Designing an antibody Fv against a DUF211 domain-containing protein

The target is a DUF211 domain-containing protein from a Micrarchaeota archaeon.

Target sequence: MEDVRVRKIVLDVLKPMEPSILEVARNITALEGVDGVYIDLLEIDKKVENVKIAVRGKNLSYFEINQVIESTGATIHSIDHAYTVREGTPRYEGFD

Starting heavy (HC) and light (LC) chains, each numbered sequentially: VH: EVQLVESGGGLVQPGGSLRLSCAASGFTDDFIDIHWVRQAPGKGLEWVAYINDVVILTYYADSVKGRFTISADTSKNTAYLQMNSLRAEDTAVYYCARDAGLGGGIYIRDGEFPYWGQGTLVTVSS VL: DIQMTQSPSSLSASVGDRVTITCRASQSIYSSLAWYQQKPGKAPKLLIYSASSLQSGVPSRFSGSRSGTDFTLTISSLQPEDFATYYCQQGLLFPLTFGQGTKVEIK

Backbone model:
């Protein structure tokens, strides 16, 4: 457990219209260990937004990311992708 | 310098196949976020397909769904459009285009394209 | 799908004229609307993003505005280099869609 680092997660999230996607991205990016946040808007339905959020970093905390997301009234519907490495693995930014 | 370069266009018969490439350079981020937009001779712009290899997402216009496949090779900073079962109405200049991003490690798709390649011509003719 | 209805399809104007092109979205797209200029044989060039924000390097004679689902591109004083085709495009939801274009011809 302590030897494993989460480098990327991709989340399917249902959020209220407020706060904005930009504010959500800024709040997640402010977390320690987060290098970047990528958000795509998939659908708008009755003042609710379905978004796909990718978070990159050196050692991500799902718990902290979820707390930021839930603080907005949003819900993570699924983790669609996760990239984990053993501690000491050289940084790898993309998949081949 | 930020640059998008398309390649792979040419003349092909109906029912044939071509693979287009969009090579990106000069961007500070290390992911693929590429749209294909086409323009038939004398006609308007038509969005065709999208790939984002960070959120792991692809979309297609209904007119090409099932015939075209978009893919990416992150190590080469290149997106590909595999075009199969080509029809005369697919004749167009194909552009690749990209959103700007916000900086500071934040990227939100705005669907607005400050970056375009110069285009590659695909002609589907008997 | 979100349809973008652009008008007029073409217009003729003199250098110095004020030119207005309109674009209507079939549903709310908020301010997720871009305007492009395209000259023959060239890729489109982004003029206006987010309905009213001027892209870097674009002359201030270009401006954009929004009223509900109606969007307007204005060229305050037409110049010879503004002879081109103009497109609106919504960027909110897939499939992304363009208006059919407006060809601006100089008399």
């Amino acid at each position: 457990m302590e030897d494993v680092r989460v480098r990327k997660i991709v989340l399917d999230v249902l959020k209220p219209m407020e706060p904005s996607i930009l504010e959500v991205a800024r709040n997640i990016t402010a977390l320690e260990g987060v290098d970047g946040v990528y958000i795509d808007l998939l659908e708008i339905d009755k003042k609710v937004e379905n978004v796909k959020i990718a978070v990159r970093g050196k050692n991500l905390s799902y718990f902290e990311i979820n707390q930021v997301i839930e603080s907005t009234g949003a819900t993570i519907h699924s983790i669609d992708h996760a990239y984990t490495v053993r501690e000491g693995t050289p940084r790898y930014e993309g998949f081949d | 310098e930020v640059q998008l370069v398309e390649s792979g266009g040419g003349l092909v018969q109906p029912g044939g196949s071509l693979r287009l490439s969009c090579a990106a350079s000069g961007f500070t981020d290390d992911f693929i976020d590429i749209h294909w937009v086409r323009q038939a001779p004398g006609k308007g712009l038509e969005w065709v397909a999208y790939i984002n290899d960070v959120v792991i997402l692809t979309y297609y216009a209904d007119s090409v769904k099932g015939r075209f496949t978009i893919s990416a090779d992150t190590s080469k900073n290149t997106a590909y459009l595999q075009m199969n079962s080509l029809r005369a109405e697919d004749t167009a200049v194909y552009y690749c285009a990209r959103d700007a991003g916000l900086g500071g490690g934040i990227y939100i798709r705005d669907g607005e394209f400050p970056y375009w390649g110069q285009g590659t011509l695909v002609t589907v003719s008997s | 799908d979100i349809q973008m209805t652009q008008s007029p399809s073409s217009l003729s104007a003199s250098v110095g004229d004020r030119v207005t092109i309109t674009c209507r979205a079939s549903q709310s797209i908020y301010s997720s609307l871009a305007w492009y200029q395209q000259k023959p044989g060239k890729a489109p060039k982004l003029l206006i993003y987010s309905a009213s924000s001027l892209q870097s390097g674009v002359p201030s004679r270009f401006s954009g505005s929004r009223s509900g689902t109606d969007f307007t591109l204005t060229i305050s004083s037409l110049q010879p280099e503004d002879f081109a085709t103009y497109y609106c495009q919504q960027g909110l939801l897939f499939p992304l869609t363009f208006g059919q274009g407006t060809k601006v011809e100089i008399k």

All structures and effects here are computed, not measured, and come from comparing predicted interfaces.

Q: What does LC Leu92Asp do in CDR-L3?

A: The candidate ranks lower than the starting design, which remains the reference. A greasy side chain becomes acidic, but neither design docks reliably, so contacts cannot explain the drop.

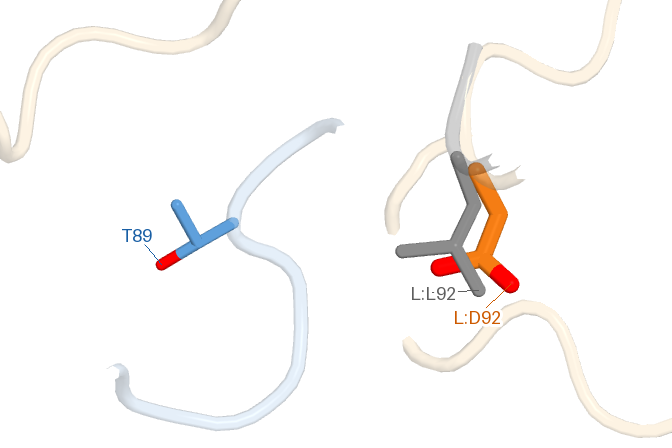
LC Leu92Asp near target Thr89, with the old binder overlaid on the new pose; close-ups show old side chains in gray, new ones in orange and target residues in blue. Dashes in these pictures mark polar contacts in a single prediction; the text follows the consensus of the predictions, so the two can differ.

Q: How does HC Tyr50Pro fare in CDR-H2?

A: It scores below the reference. Proline removes an aromatic ring and constrains the backbone, but with both poses uncertain, the cause is unclear.

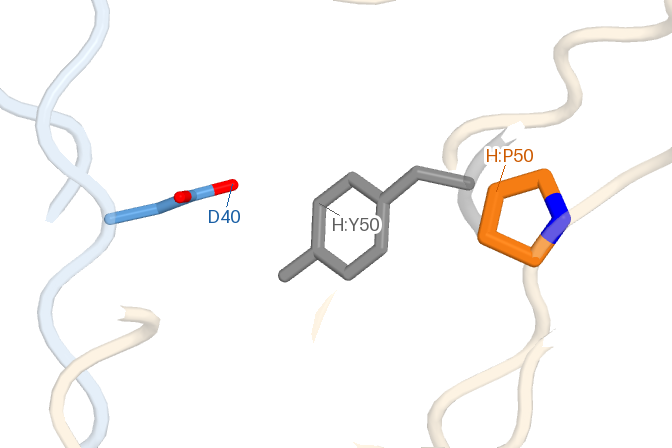
HC Tyr50Pro with target Asp40.

Q: What comes of HC Tyr59Phe + HC Arg109Glu?

A: The modelled interface deteriorates. CDR-H2 loses a hydroxyl while a CDR-H3 charge reverses, and their effects cannot be separated. Docking stays unresolved.

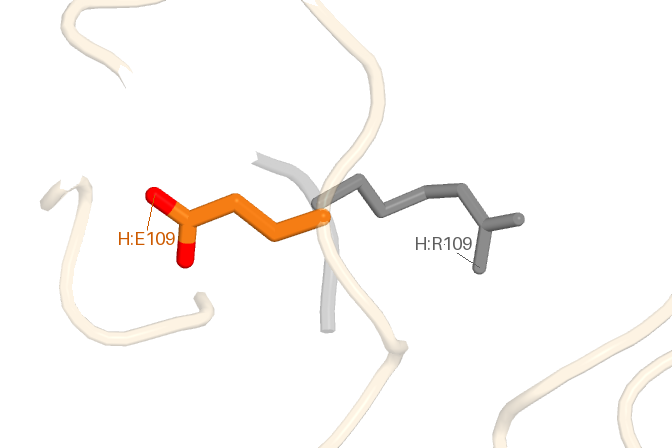
HC Arg109Glu, old binder overlaid on the new pose, with no target residue close enough to draw.

Q: And HC Ile56Val + LC Leu92Lys?

A: This pair ranks lower, with no dependable pose. It shortens a CDR-H2 side chain and adds positive charge to CDR-L3. Both charges have now fared poorly at LC 92, though lysine is not tested alone.

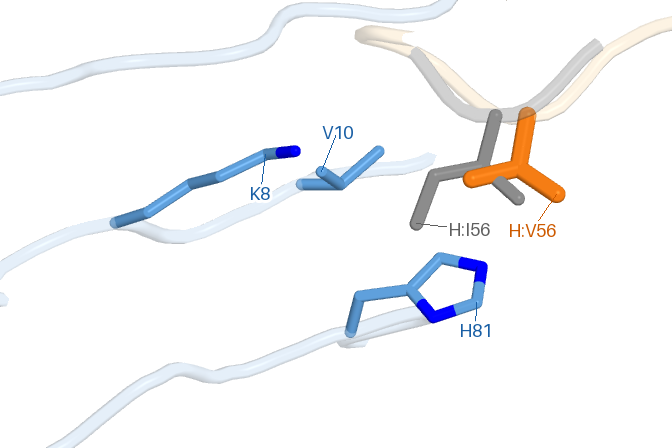
HC Ile56Val with target Lys8, Val10 and His81.

Q: What is the effect of HC Asn52Leu in CDR-H2?

A: Computed binding is about unchanged, and the reference stays. Swapping an amide for a similarly sized hydrophobic group leaves the docking uncertain.

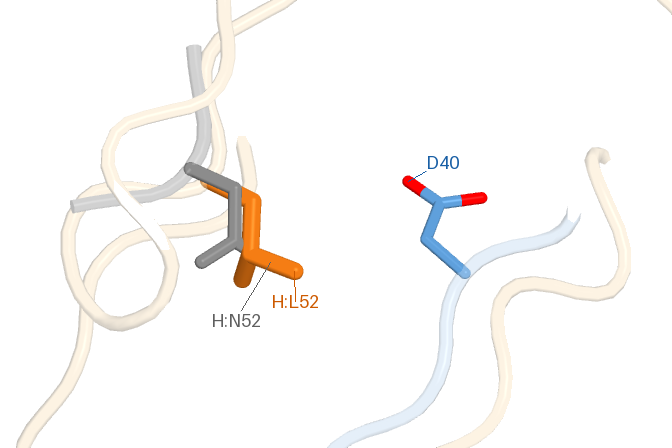
HC Asn52Leu with target Asp40.

Q: How does HC Gly105Tyr + HC Ile108Tyr compare?

A: The pair is predicted to weaken binding. Two aromatic rings might crowd CDR-H3, but there are no trustworthy contacts to confirm this.

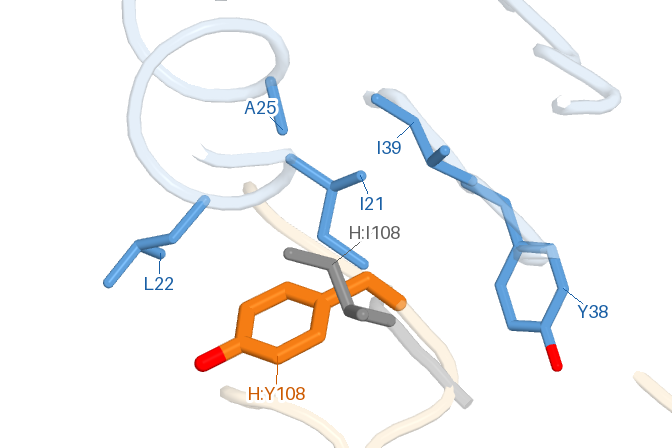
HC Ile108Tyr with target Ile21, Leu22, Ala25, Tyr38 and Ile39.

Q: What happens with HC Gly104Asn?

A: Computed binding goes down. Losing a glycine may restrict the shapes CDR-H3 can take, although the unsettled poses leave that a guess.

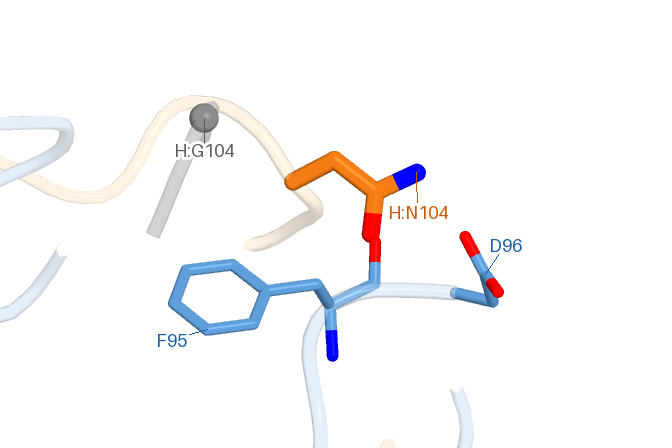
HC Gly104Asn near target Phe95 and Asp96, old binder overlaid on the new pose.

Q: What about HC Gly105Val, one position along?

A: It scores level with the reference and is not kept. The small branched side chain makes little difference while the Fv has no settled place on the target.

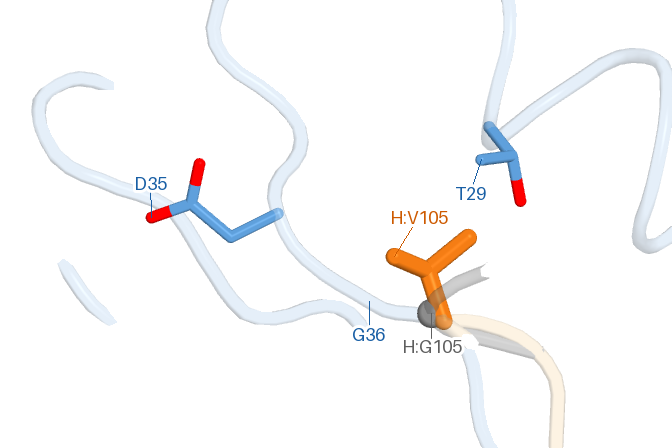
HC Gly105Val with target Thr29, Asp35 and Gly36.

Q: Where does HC Ile106Val + LC Leu93Ile rank?

A: Lower than the reference. Both replacements are conservative, trimming a CDR-H3 side chain and shifting a branch point in CDR-L3. No reliable contacts show which matters.

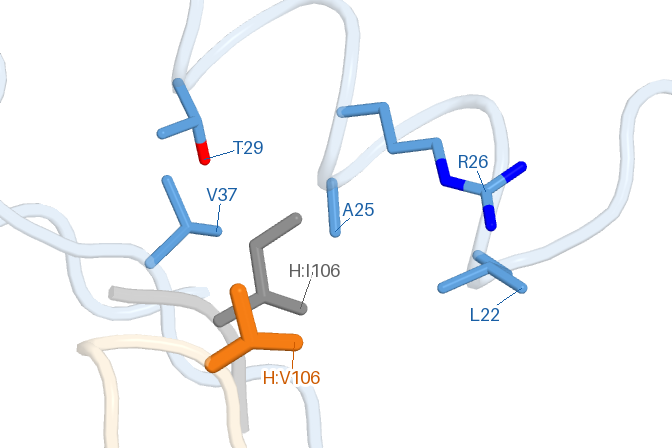
HC Ile106Val with target Leu22, Ala25, Arg26, Thr29 and Val37.

Q: What does HC Val55Ile + HC Leu57Asp do in CDR-H2?

A: The modelled interface deteriorates. One hydrophobic side chain grows while another becomes acidic. The pose is still ambiguous, and neither can be blamed alone.

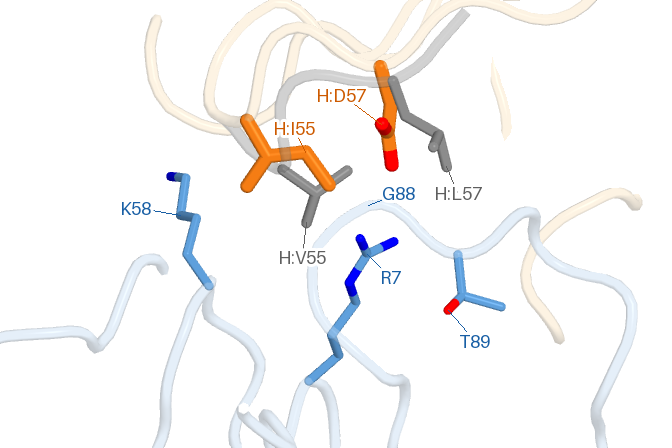
HC Val55Ile + HC Leu57Asp near target Arg7, Lys58, Gly88 and Thr89, old binder overlaid on the new pose.

Q: How does HC Arg109Asn fare?

A: It scores below the reference. Because this replacement comes alone, it suggests that arginine's length or charge is useful in CDR-H3, though neither model reliably identifies a partner.

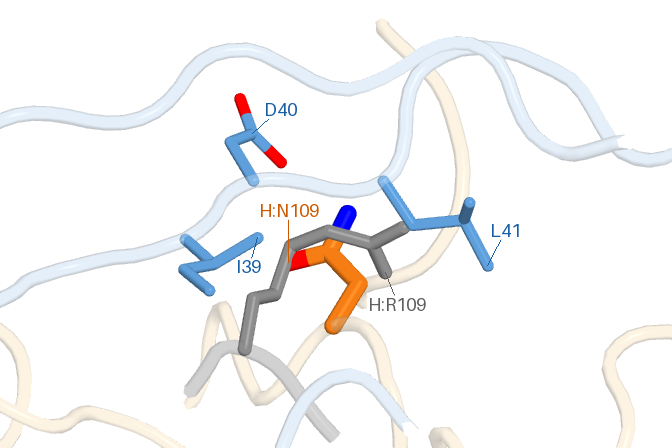
HC Arg109Asn with target Ile39, Asp40 and Leu41.

Q: What follows from HC Asp53Leu + HC Arg109His?

A: Computed binding goes down, and docking remains uncertain. Every candidate lacking HC Arg109 has ranked lower, but here the lost CDR-H2 acid could also contribute.

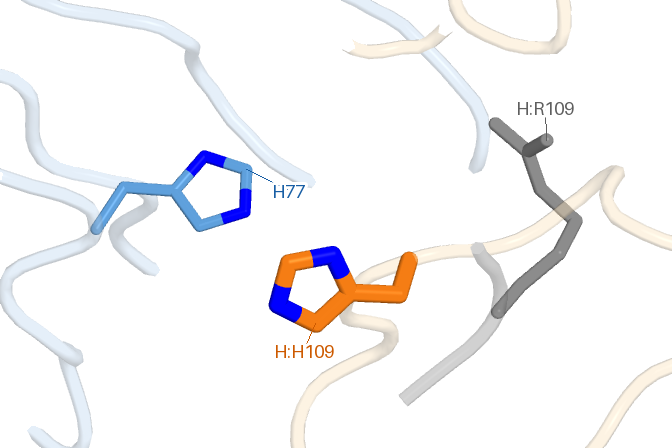
HC Arg109His near target His77, old binder overlaid on the new pose.

Q: What is the effect of HC Val55Leu in CDR-H2?

A: The modelled interface improves greatly, and this candidate becomes the reference. With valine there was no credible pose; now leucine rests against target Tyr38, Asp40, Lys52, Ile53 and Ala54, on the target's strands.

Leucine reaches farther than valine and branches farther from the backbone, so it plausibly fills this patch and anchors the loop. Isoleucine brought no such gain, but it came with HC Leu57Asp, so the two are not cleanly compared.

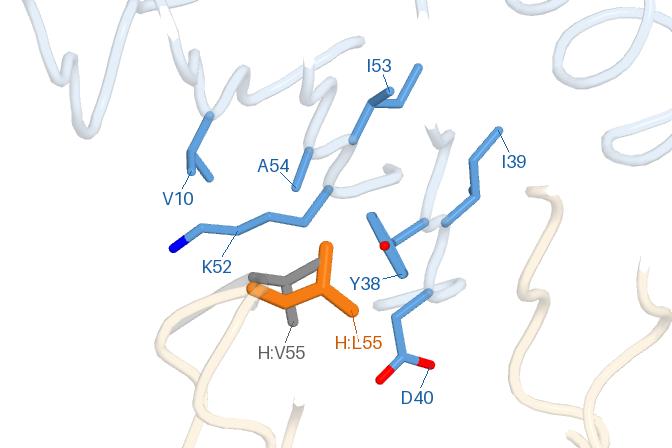
HC Val55Leu with target Val10, Tyr38, Ile39, Asp40, Lys52, Ile53 and Ala54.

Q: What comes of HC Asp110Ser + LC Tyr30Phe?

A: The pair scores above the reference and takes its place. HC 110, in CDR-H3, has no persistent target contact as either residue. LC 30, in CDR-L1, lies against target Met17 before and after.

Phenylalanine may suit that nonpolar loop residue better, or shedding an acid may help near an acidic target surface. The unchanged contacts settle neither idea, and the credit belongs to the pair.

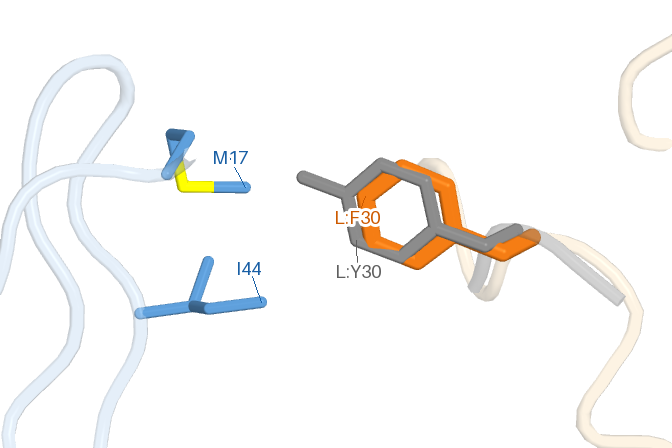
LC Tyr30Phe with target Met17 and Ile44.

Q: How does LC Leu93Gly compare in CDR-L3?

A: Computed binding goes down sharply, and the candidate is dropped. Leucine lay against target Leu41 and Glu43, whereas glycine keeps no lasting contact. Neighbouring LC Leu92 also loses its hold on target Leu41. The likely lesson is that LC Leu93 both covers this strand and helps position its neighbour, jobs that a flexible residue with no side chain cannot do.

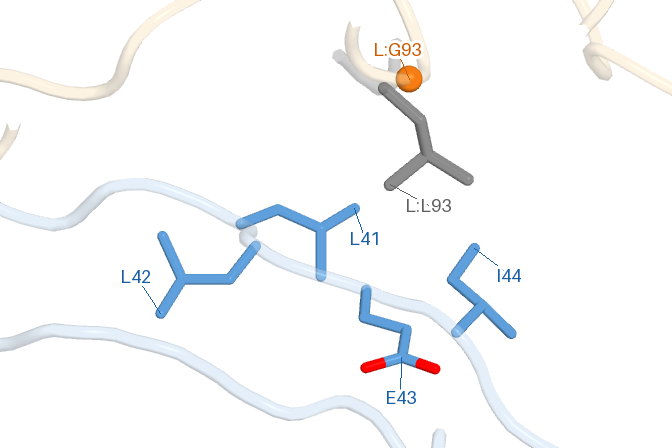
LC Leu93Gly with target Leu41, Leu42, Glu43 and Ile44.

Q: What happens with HC Asp33Ala in CDR-H1?

A: The replacement is predicted to strengthen binding and joins the reference. Neither aspartate nor alanine touches the target consistently, but HC Tyr50 now settles against target Asp40. The benefit therefore looks indirect: a smaller, neutral side chain may let the tyrosine shift, or may ease repulsion from the target's acid.

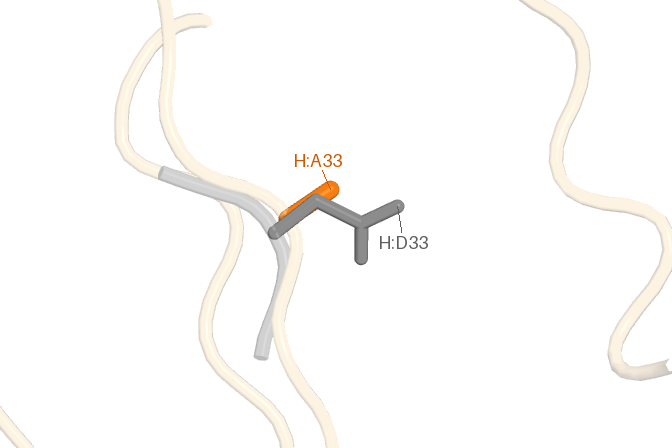
HC Asp33Ala, with no target residue close enough to draw.

Q: And HC Phe31Leu, in the same loop?

A: It ranks about even, so the reference keeps phenylalanine. Both side chains lean on target Tyr38, suggesting that hydrophobic bulk is enough here and an aromatic ring is optional.

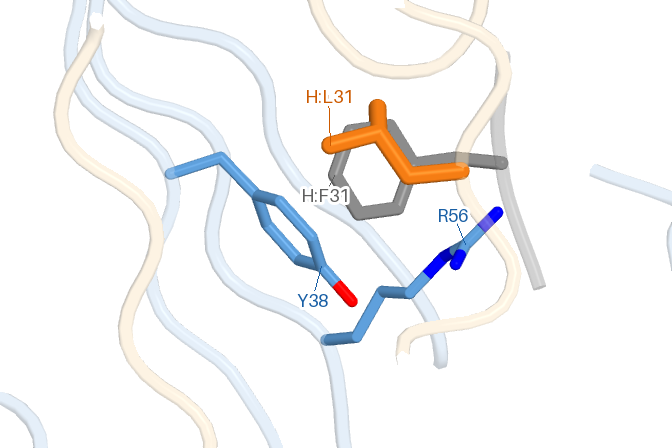
HC Phe31Leu with target Tyr38 and Arg56.

Q: Which design is best overall?

A: The one carrying HC Asp33Ala + HC Val55Leu + HC Asp110Ser + LC Tyr30Phe. It ranks far higher than the start, and its interface is predicted with confidence.

Its sequence: VH: EVQLVESGGGLVQPGGSLRLSCAASGFTDDFIAIHWVRQAPGKGLEWVAYINDVLILTYYADSVKGRFTISADTSKNTAYLQMNSLRAEDTAVYYCARDAGLGGGIYIRSGEFPYWGQGTLVTVSS VL: DIQMTQSPSSLSASVGDRVTITCRASQSIFSSLAWYQQKPGKAPKLLIYSASSLQSGVPSRFSGSRSGTDFTLTISSLQPEDFATYYCQQGLLFPLTFGQGTKVEIK

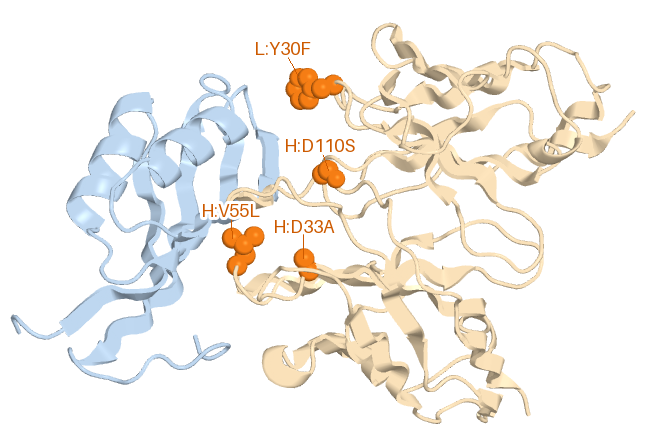
The final complex, with the target pale blue, the binder pale orange and side chains that differ from the start as orange spheres.

Q: What does this target want from a binder?

A: The predictions favor hydrophobic cover across the target's strands. Leucine at HC 55, over target Tyr38 through Ala54's neighbouring strand, is the clearest gain. Around it, HC Val54 and a phenylalanine or leucine at HC 31 meet target Tyr38, HC Ile56 meets target His81, and HC Leu57 and Tyr59 meet target Leu42. On the light chain, leucines at LC 92 and 93 cover target Leu41, and LC Phe30 sits on target Met17.

They also favor a CDR-H3 that pairs with an exposed strand edge. HC Gly105, Tyr107 and Arg109 form backbone hydrogen bonds along target Val37 and Ile39, while HC Ile106 and Ile108 supply nonpolar side chains to the helix spanning target Ile21 to Thr29.

Polar groups are favored where they have partners. Target Asp40 takes a salt bridge from HC Arg109 and a hydrogen bond from HC Tyr50, which may explain why candidates replacing them ranked lower, although those comparisons lacked reliable poses. HC Asp30 pairs with target Arg56. Small neutral residues are preferred to unpartnered acids at HC 33 and, less certainly, HC 110.

Above all, the predictions argue against stripping the side chain from LC Leu93. More tentatively, they disfavor charge at LC 92, proline at HC 50, asparagine at HC 104 and giving up HC Arg109.